Side-chain edits in a helical minibinder against AVR-Pia

The binder covers two regions of the AVR-Pia protein from Pyricularia: a largely hydrophobic helical stretch near the N terminus, and a strand surface bearing aromatic and charged side chains. The binder is an 85-residue minibinder that meets them with two helices. All structures and effects on binding are computational judgments of a modelled interface, and none is measured.

Target sequence: MHFSTIFIPFALAALKVSAAPARFCVYYDGHLPATRVLLMYVRIGTTATITARGHEFEVEAKDQNCKVILTNGKQAPDWLAAEPY

Starting binder sequence: HLIKKIIITIIIHRMLSARIQYLLKYYQALQQKIQAAKKSGGDKKQTKRDQAELEKLKQEIAKLIKLFKIVTKLFKKLIAIFKSQ

The predicted pose of the binder on its target:
């Protein structure tokens, strides 16, 4: 009984440590997991230049939401996707 | 038996997290090396080898992230089962 009372908080704390917030945004050409092409890993808080479909895009990985943001302020192509790691 | 499974899953989850983070640091460093070599006109044969290494590393990290997500889902399921008891 008392072991189970202590174990659940401990296990939940271990999950939080192991599931630490994402440090990278993963960029893809395409949204569908079955067909999308992995482009690049970009560390959150940095920018990087991604080349896809013959175009260069400078993206900003601003936070863990990994919203696709181009540093030039233009709207990103709808096929360019990102998700947190 | 259930508690043992939860503990083992935590250990695996932490090992995967650490390895993924290590490989991502290596990926970022190699990526910077390639970009610097392209700007300076460095050794093109070495740059092609580094690009091939980068592609292999990109795919290995993708496999580990997929496995990490599977282990995370398993851990959450095990905790839910434990709570239901």
């Amino acid at each position: 009984m008392h072991f189970s009372t202590i174990f659940i908080p401990f296990a939940l704390a271990a999950l939080k440590v192991s599931a630490a917030p994402a440090r990278f945004c993963v960029y893809y050409d395409g949204h569908l997991p079955a067909t999308r092409v992995l482009l690049m890993y970009v560390r959150i808080g940095t920018t990087a230049t991604i080349t896809a479909r013959g175009h260069e895009f400078e993206v900003e990985a601003k936070d863990q939401n990994c919203k696709v943001i181009l540093t030039n302020g233009k709207q990103a192509p709808d096929w360019l996707a990102a998700e947190p790691y | 038996h259930l508690i043992k499974k939860i503990i083992i899953t935590i250990i695996i989850h932490r090992m995967l997290s650490a390895r993924i983070q290590y490989l991502l640091k290596y990926y970022q460093a190699l990526q910077q090396k390639i970009q610097a070599a392209k700007k300076s006109g460095g050794d093109k044969k070495q740059t092609k080898r580094d690009q091939a290494e980068l592609e292999k590393l990109k795919q290995e990290i993708a496999k580990l992230i997929k496995l990490f997500k599977i282990v995370t889902k398993l851990f959450k399921k095990l905790i839910a089962i434990f709570k239901s008891q």

Each step edits the running best and is compared with it. Residues labelled "target" belong to AVR-Pia, and all others to the binder.

Step 1. K25D: a much better predicted binder. K25, on helix 1, has no stable target contact, whereas D25 forms a salt bridge with target R43. Q21 also gains a hydrogen bond to target R23. Replacing a positive charge with a negative one beside these arginines plausibly outweighs two side effects: K69 nears the like charge of target R36, and F82 leaves target S4. The edit is carried forward.

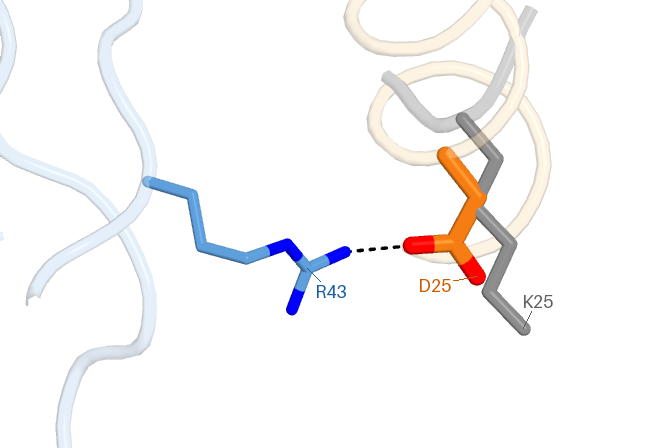
K25D beside target R43, with the old side chain in gray, the new one in orange and target residues in blue. In every panel, a dashed line is a polar contact in that particular model; only those that persist from model to model count as bonds in the text.

Step 2. I20L: predicted binding deteriorates sharply versus the running best. Both side chains rest against target Y85 from helix 1, and the only other change is that K69 moves away from target R36. The contacts do not explain the loss, although isoleucine's branching may fit the ring better. I20 stays.

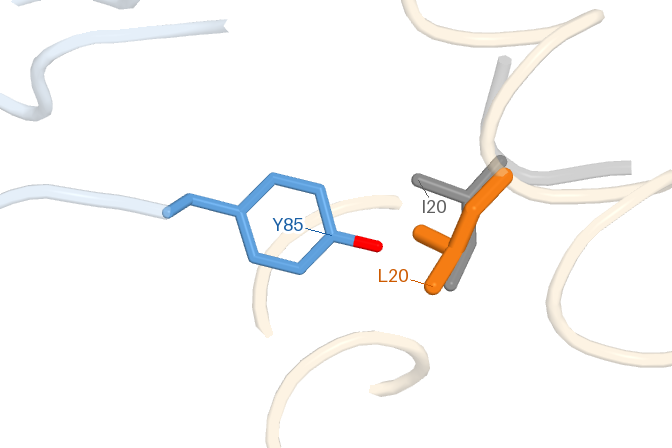
I20L beside target Y85.

Step 3. The computed effect of I6V, I10K and K58L on binding is strongly negative. Beforehand, I6 touches target F7, and I10 touches target A11 and A14. K58, on helix 2, lies against target L38 and Y41 and hydrogen-bonds to the backbone of target L38 and L39. The variant cannot be placed reliably. Leucine cannot make those side-chain hydrogen bonds, and K10 would bring charge to a nonpolar patch, but no single edit can be blamed. All three are dropped.

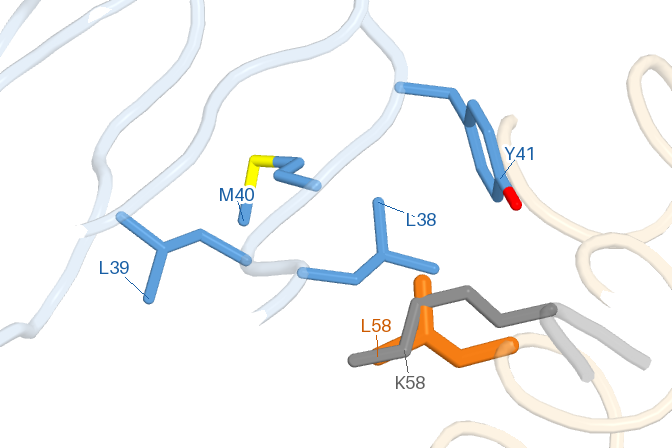
K58L with target L38, L39, M40 and Y41.

Step 4. For I7M, K58R and I65A, the prediction is severely impaired binding. In the running best, I7 meets target F7, K58 bonds to the target backbone, and I65 meets target Y85. No dependable bound arrangement emerges for the variant. Alanine may cover too little of the tyrosine, and arginine's broad head may not fit where lysine's amine does, though these effects are not separated. None is kept.

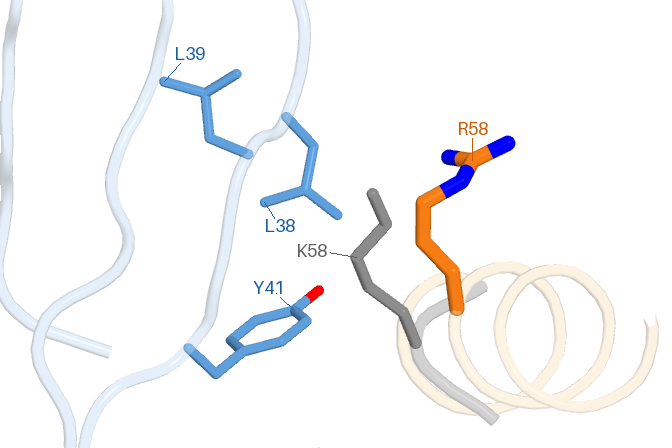
K58R with target L38, L39 and Y41.

Step 5. Calculations indicate that I65V strongly disfavors complex formation. V65, on helix 2, still reaches target Y85, but the hydrogen bond from the K58 backbone to target Y41 disappears. Removing one methyl group may shift how the helix sits across the two tyrosines. I65 is retained.

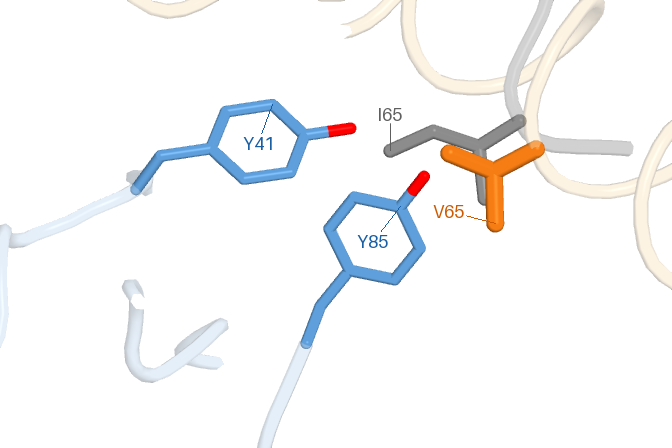
I65V with target Y41 and Y85.

Step 6. The sequence containing I10T, Q31Y and F75L is predicted to bind more tightly. On helix 1, Q31 hydrogen-bonds to the backbone of target Y41. Y31 instead bonds to the backbone of target T49 and lies against target M40 and A48. Position 10 shifts from target A11 and A14 to target F10 and A11, while position 75 keeps its contact with target L15.

Nearby, I3 and I6 leave target F7, I6 finds target I8, H13 moves from target S18 to target A14, and R14 meets target F10. Tyrosine's combination of nonpolar surface and a hydrogen-bonding tip is a plausible source of the gain, but its contribution is not isolated. All three edits are carried forward.

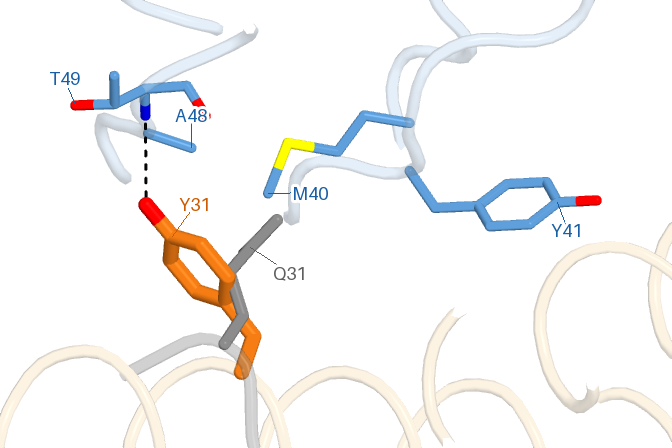
Q31Y with target M40, Y41, A48 and T49.

Step 7. Q28D: a better binder, as modelled. Q28, on helix 1, only leans against target R43. D28 forms a salt bridge with it and also contacts target F24, while R14 loses target F10. A second carboxylate, one helical turn from D25, appears to suit this basic patch. The edit joins the running best.

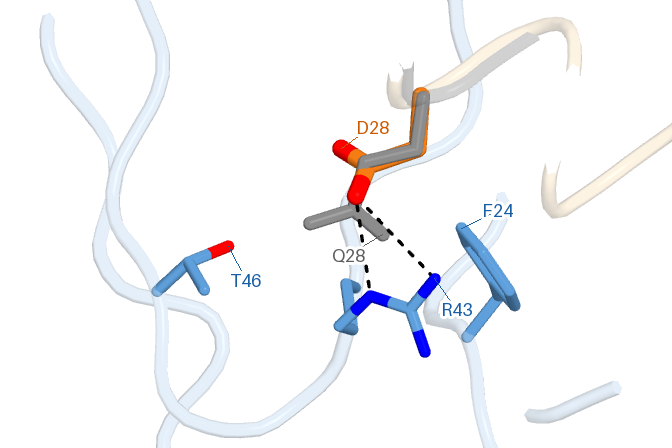
Q28D with target F24, R43 and T46.

Step 8. S40K, F68K and K83A: predicted binding holds about steady. Position 40 has no lasting target contact in either form. F68 rests on target S18, whereas K68 only grazes target S18 and Y85, and A83 gives up a faint contact with target L12. H13 gains a hydrogen bond to target S18, and R14 regains target F10. These positions seem peripheral, or the small changes cancel. The edits are not kept.

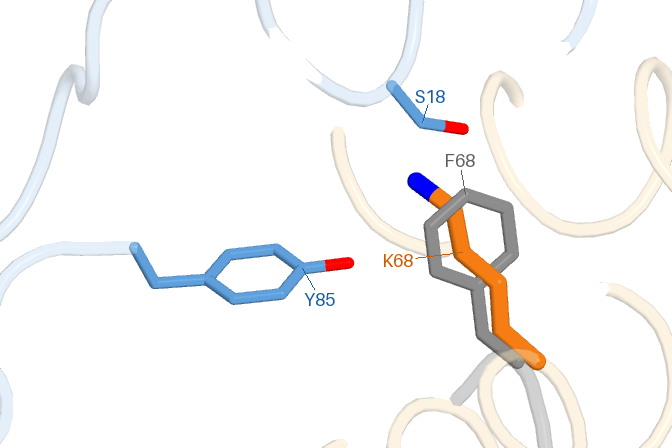
F68K with target S18 and Y85.

Step 9. The modelled effect of I79V on binding is roughly neutral. I79, on helix 2, sits against target A11 and L12, which the shorter valine hardly reaches, and R14 again picks up target F10. Close packing seems less important here than at position 65, where the same substitution is costly. The running best is unchanged.

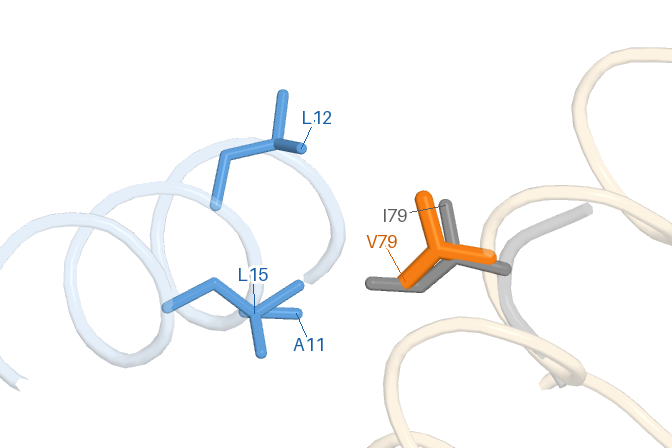
I79V with target A11, L12 and L15.

Step 10. For D28N, the prediction is greatly impaired binding. D28 contacts target F24 and pairs with target R43, while the variant has no trustworthy placement. Asparagine is similar in size but uncharged, which points to the lost salt bridge. That may be only part of the reason, since earlier designs with neutral Q28 do settle on the target. D28 stays.

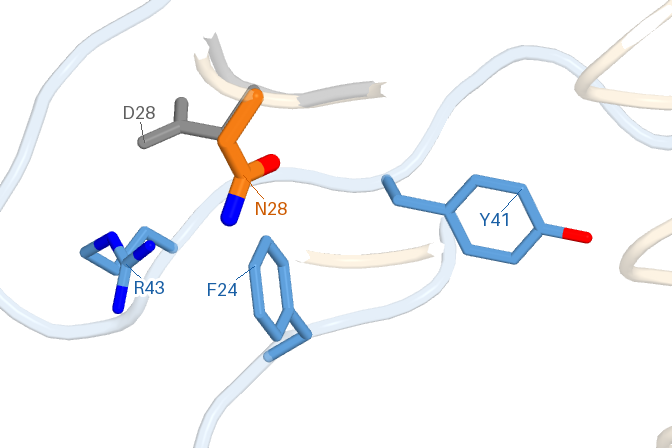
D28N laid onto the earlier design's pose, with target F24, Y41 and R43.

Step 11. Calculations indicate that Q21D is about neutral toward complex formation. On helix 1, glutamine's hydrogen bond and packing with target R23 give way to a salt bridge, and K69 again approaches target R36. The new charge pair replaces an existing interaction, which may be why it adds nothing evident. Q21 is retained.

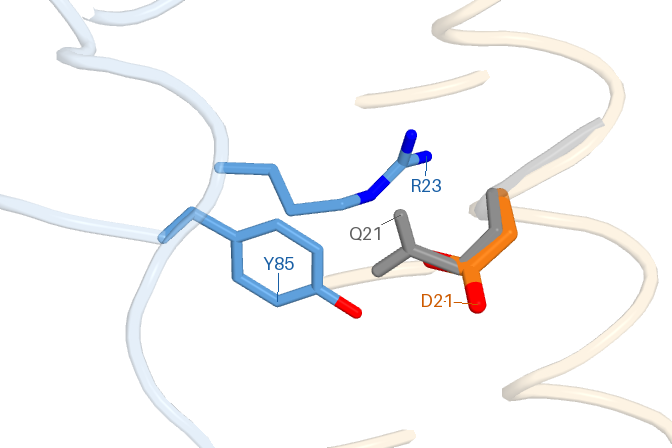
Q21D with target R23 and Y85.

Step 12. The sequence containing I61Y is expected to bind far more loosely. I61, on helix 2, contacts target Y41, and Y61 reaches target Y85 as well. However, K58 loses its hydrogen bond to the backbone of target L38, and the A62 backbone loses its bond to target Y41. The larger ring probably pushes the helix out of position against the strand. The edit is dropped.

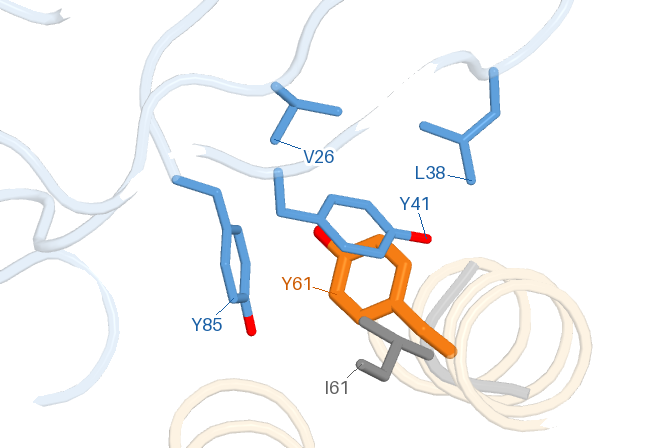
I61Y with target V26, L38, Y41 and Y85.

Step 13. I65Y: a worse predicted binder. Y65 keeps the contact with target Y85, but I20 loses its own contact with that ring while I61 gains one. With both smaller valine and larger tyrosine disfavored, the site appears to need a close match in shape. I65 stays.

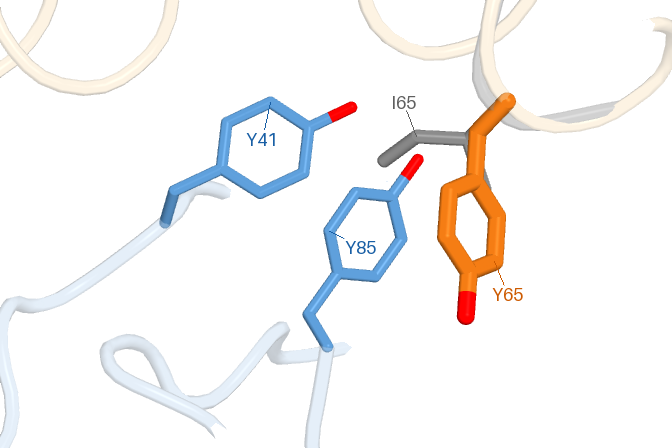
I65Y with target Y41 and Y85.

Step 14. H13I: computed binding stays about level with the running best. H13, on helix 1, lies against target A14, which isoleucine only brushes, and I6 loses target I8. These contacts seem to contribute little. The edit is not carried forward.

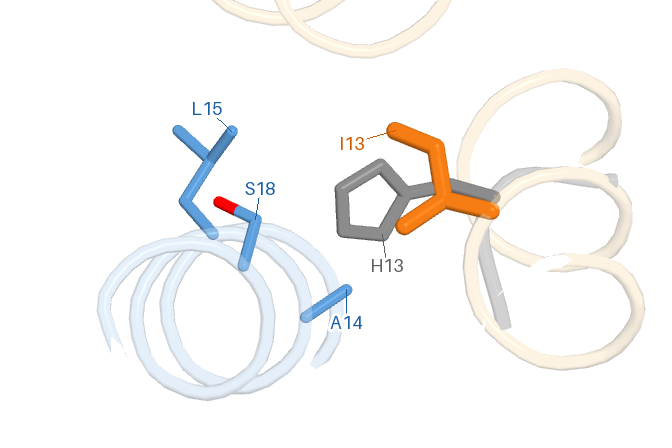
H13I with target A14, L15 and S18.

Step 15. The predicted effect of I20L, I61R and F68L on binding is strongly negative. The original residues contact target Y85, Y41 and S18, respectively, and the variant's position on the target is uncertain. I20L is already costly alone in step 2 and could suffice. A long, charged R61 may add to the loss, but neither its share nor that of F68L is known. All three are discarded.

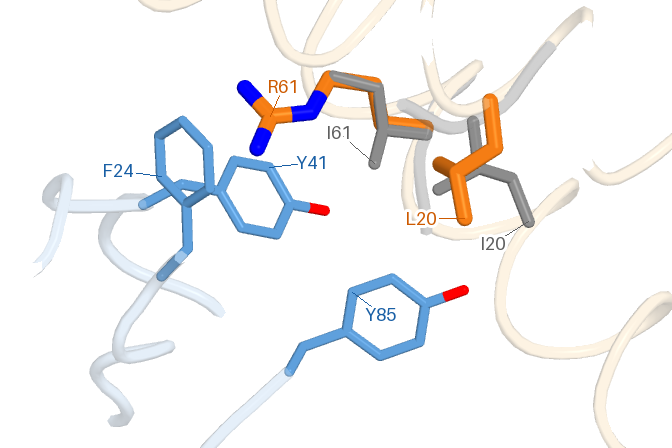
I61R and I20L laid onto the earlier design's pose, with target F24, Y41 and Y85.

Step 16. For T10L, the prediction is essentially unaltered binding. Leucine keeps threonine's contacts with target F10 and A11 and adds target A14. Meanwhile, I6 loses target I8, F68 loses target S18, and K69 nears target R36. These changes may offset the extra nonpolar contact. T10 remains.

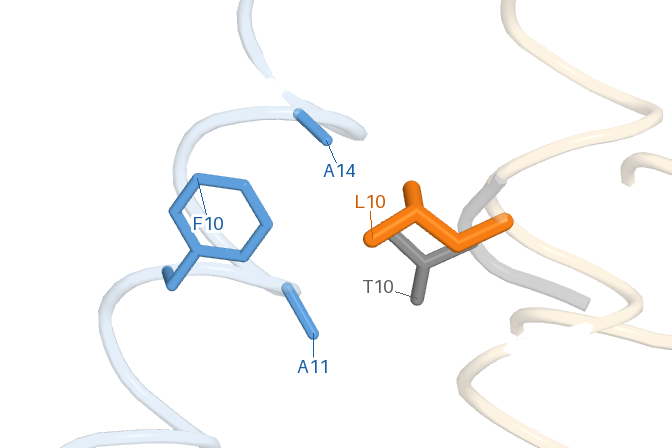
T10L with target F10, A11 and A14.

Step 17. Calculations indicate that K83R makes little difference to complex formation. Near the end of helix 2, arginine settles against target L12, which lysine only skims. Fuller contact at this edge of the interface appears to bring little benefit, and the edit is not kept.

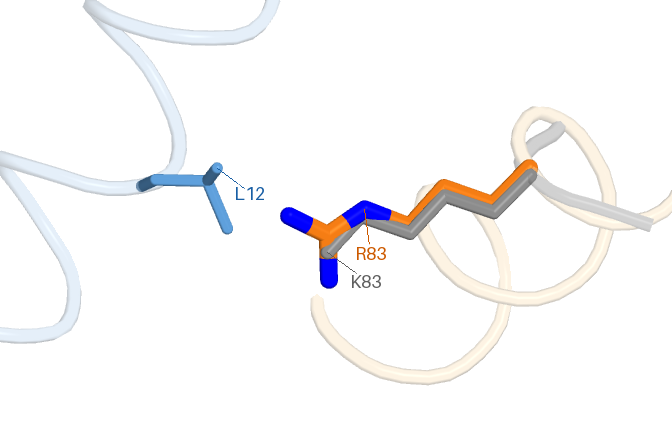
K83R beside target L12.

The best design overall is the one from step 7, carrying I10T, K25D, Q28D, Q31Y and F75L. It is predicted to bind far better than the start, and its interface is modelled with confidence.

Final binder sequence: HLIKKIIITTIIHRMLSARIQYLLDYYDALYQKIQAAKKSGGDKKQTKRDQAELEKLKQEIAKLIKLFKIVTKLLKKLIAIFKSQ

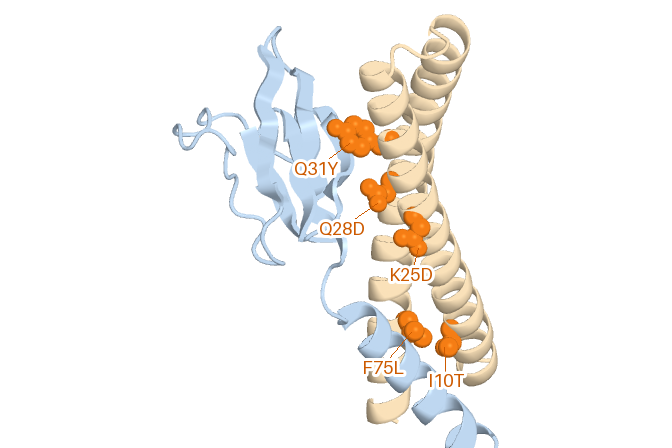
The final complex, with the target in pale blue, the binder in pale orange and side chains that differ from the start as orange spheres.

The predictions favor a binder that closely matches the target's strand surface. They favor aspartates at positions 25 and 28, both pairing with target R43 and D25 also with target R23. They favor isoleucines at 20, 61 and 65 against target Y41 and Y85, alongside the untested L24. Lysine at 58 and tyrosine at 31 supply hydrogen bonds to the target backbone, although the evidence for both comes from combined edits.

Positions 10, 13, 68, 79 and 83, which face the target's helical stretch, tolerate some substitution with little predicted change. The edits to avoid are those that neutralize D28, restore lysine at 25, or alter the size or branching of the three isoleucines, where even a conservative swap can sharply weaken predicted binding.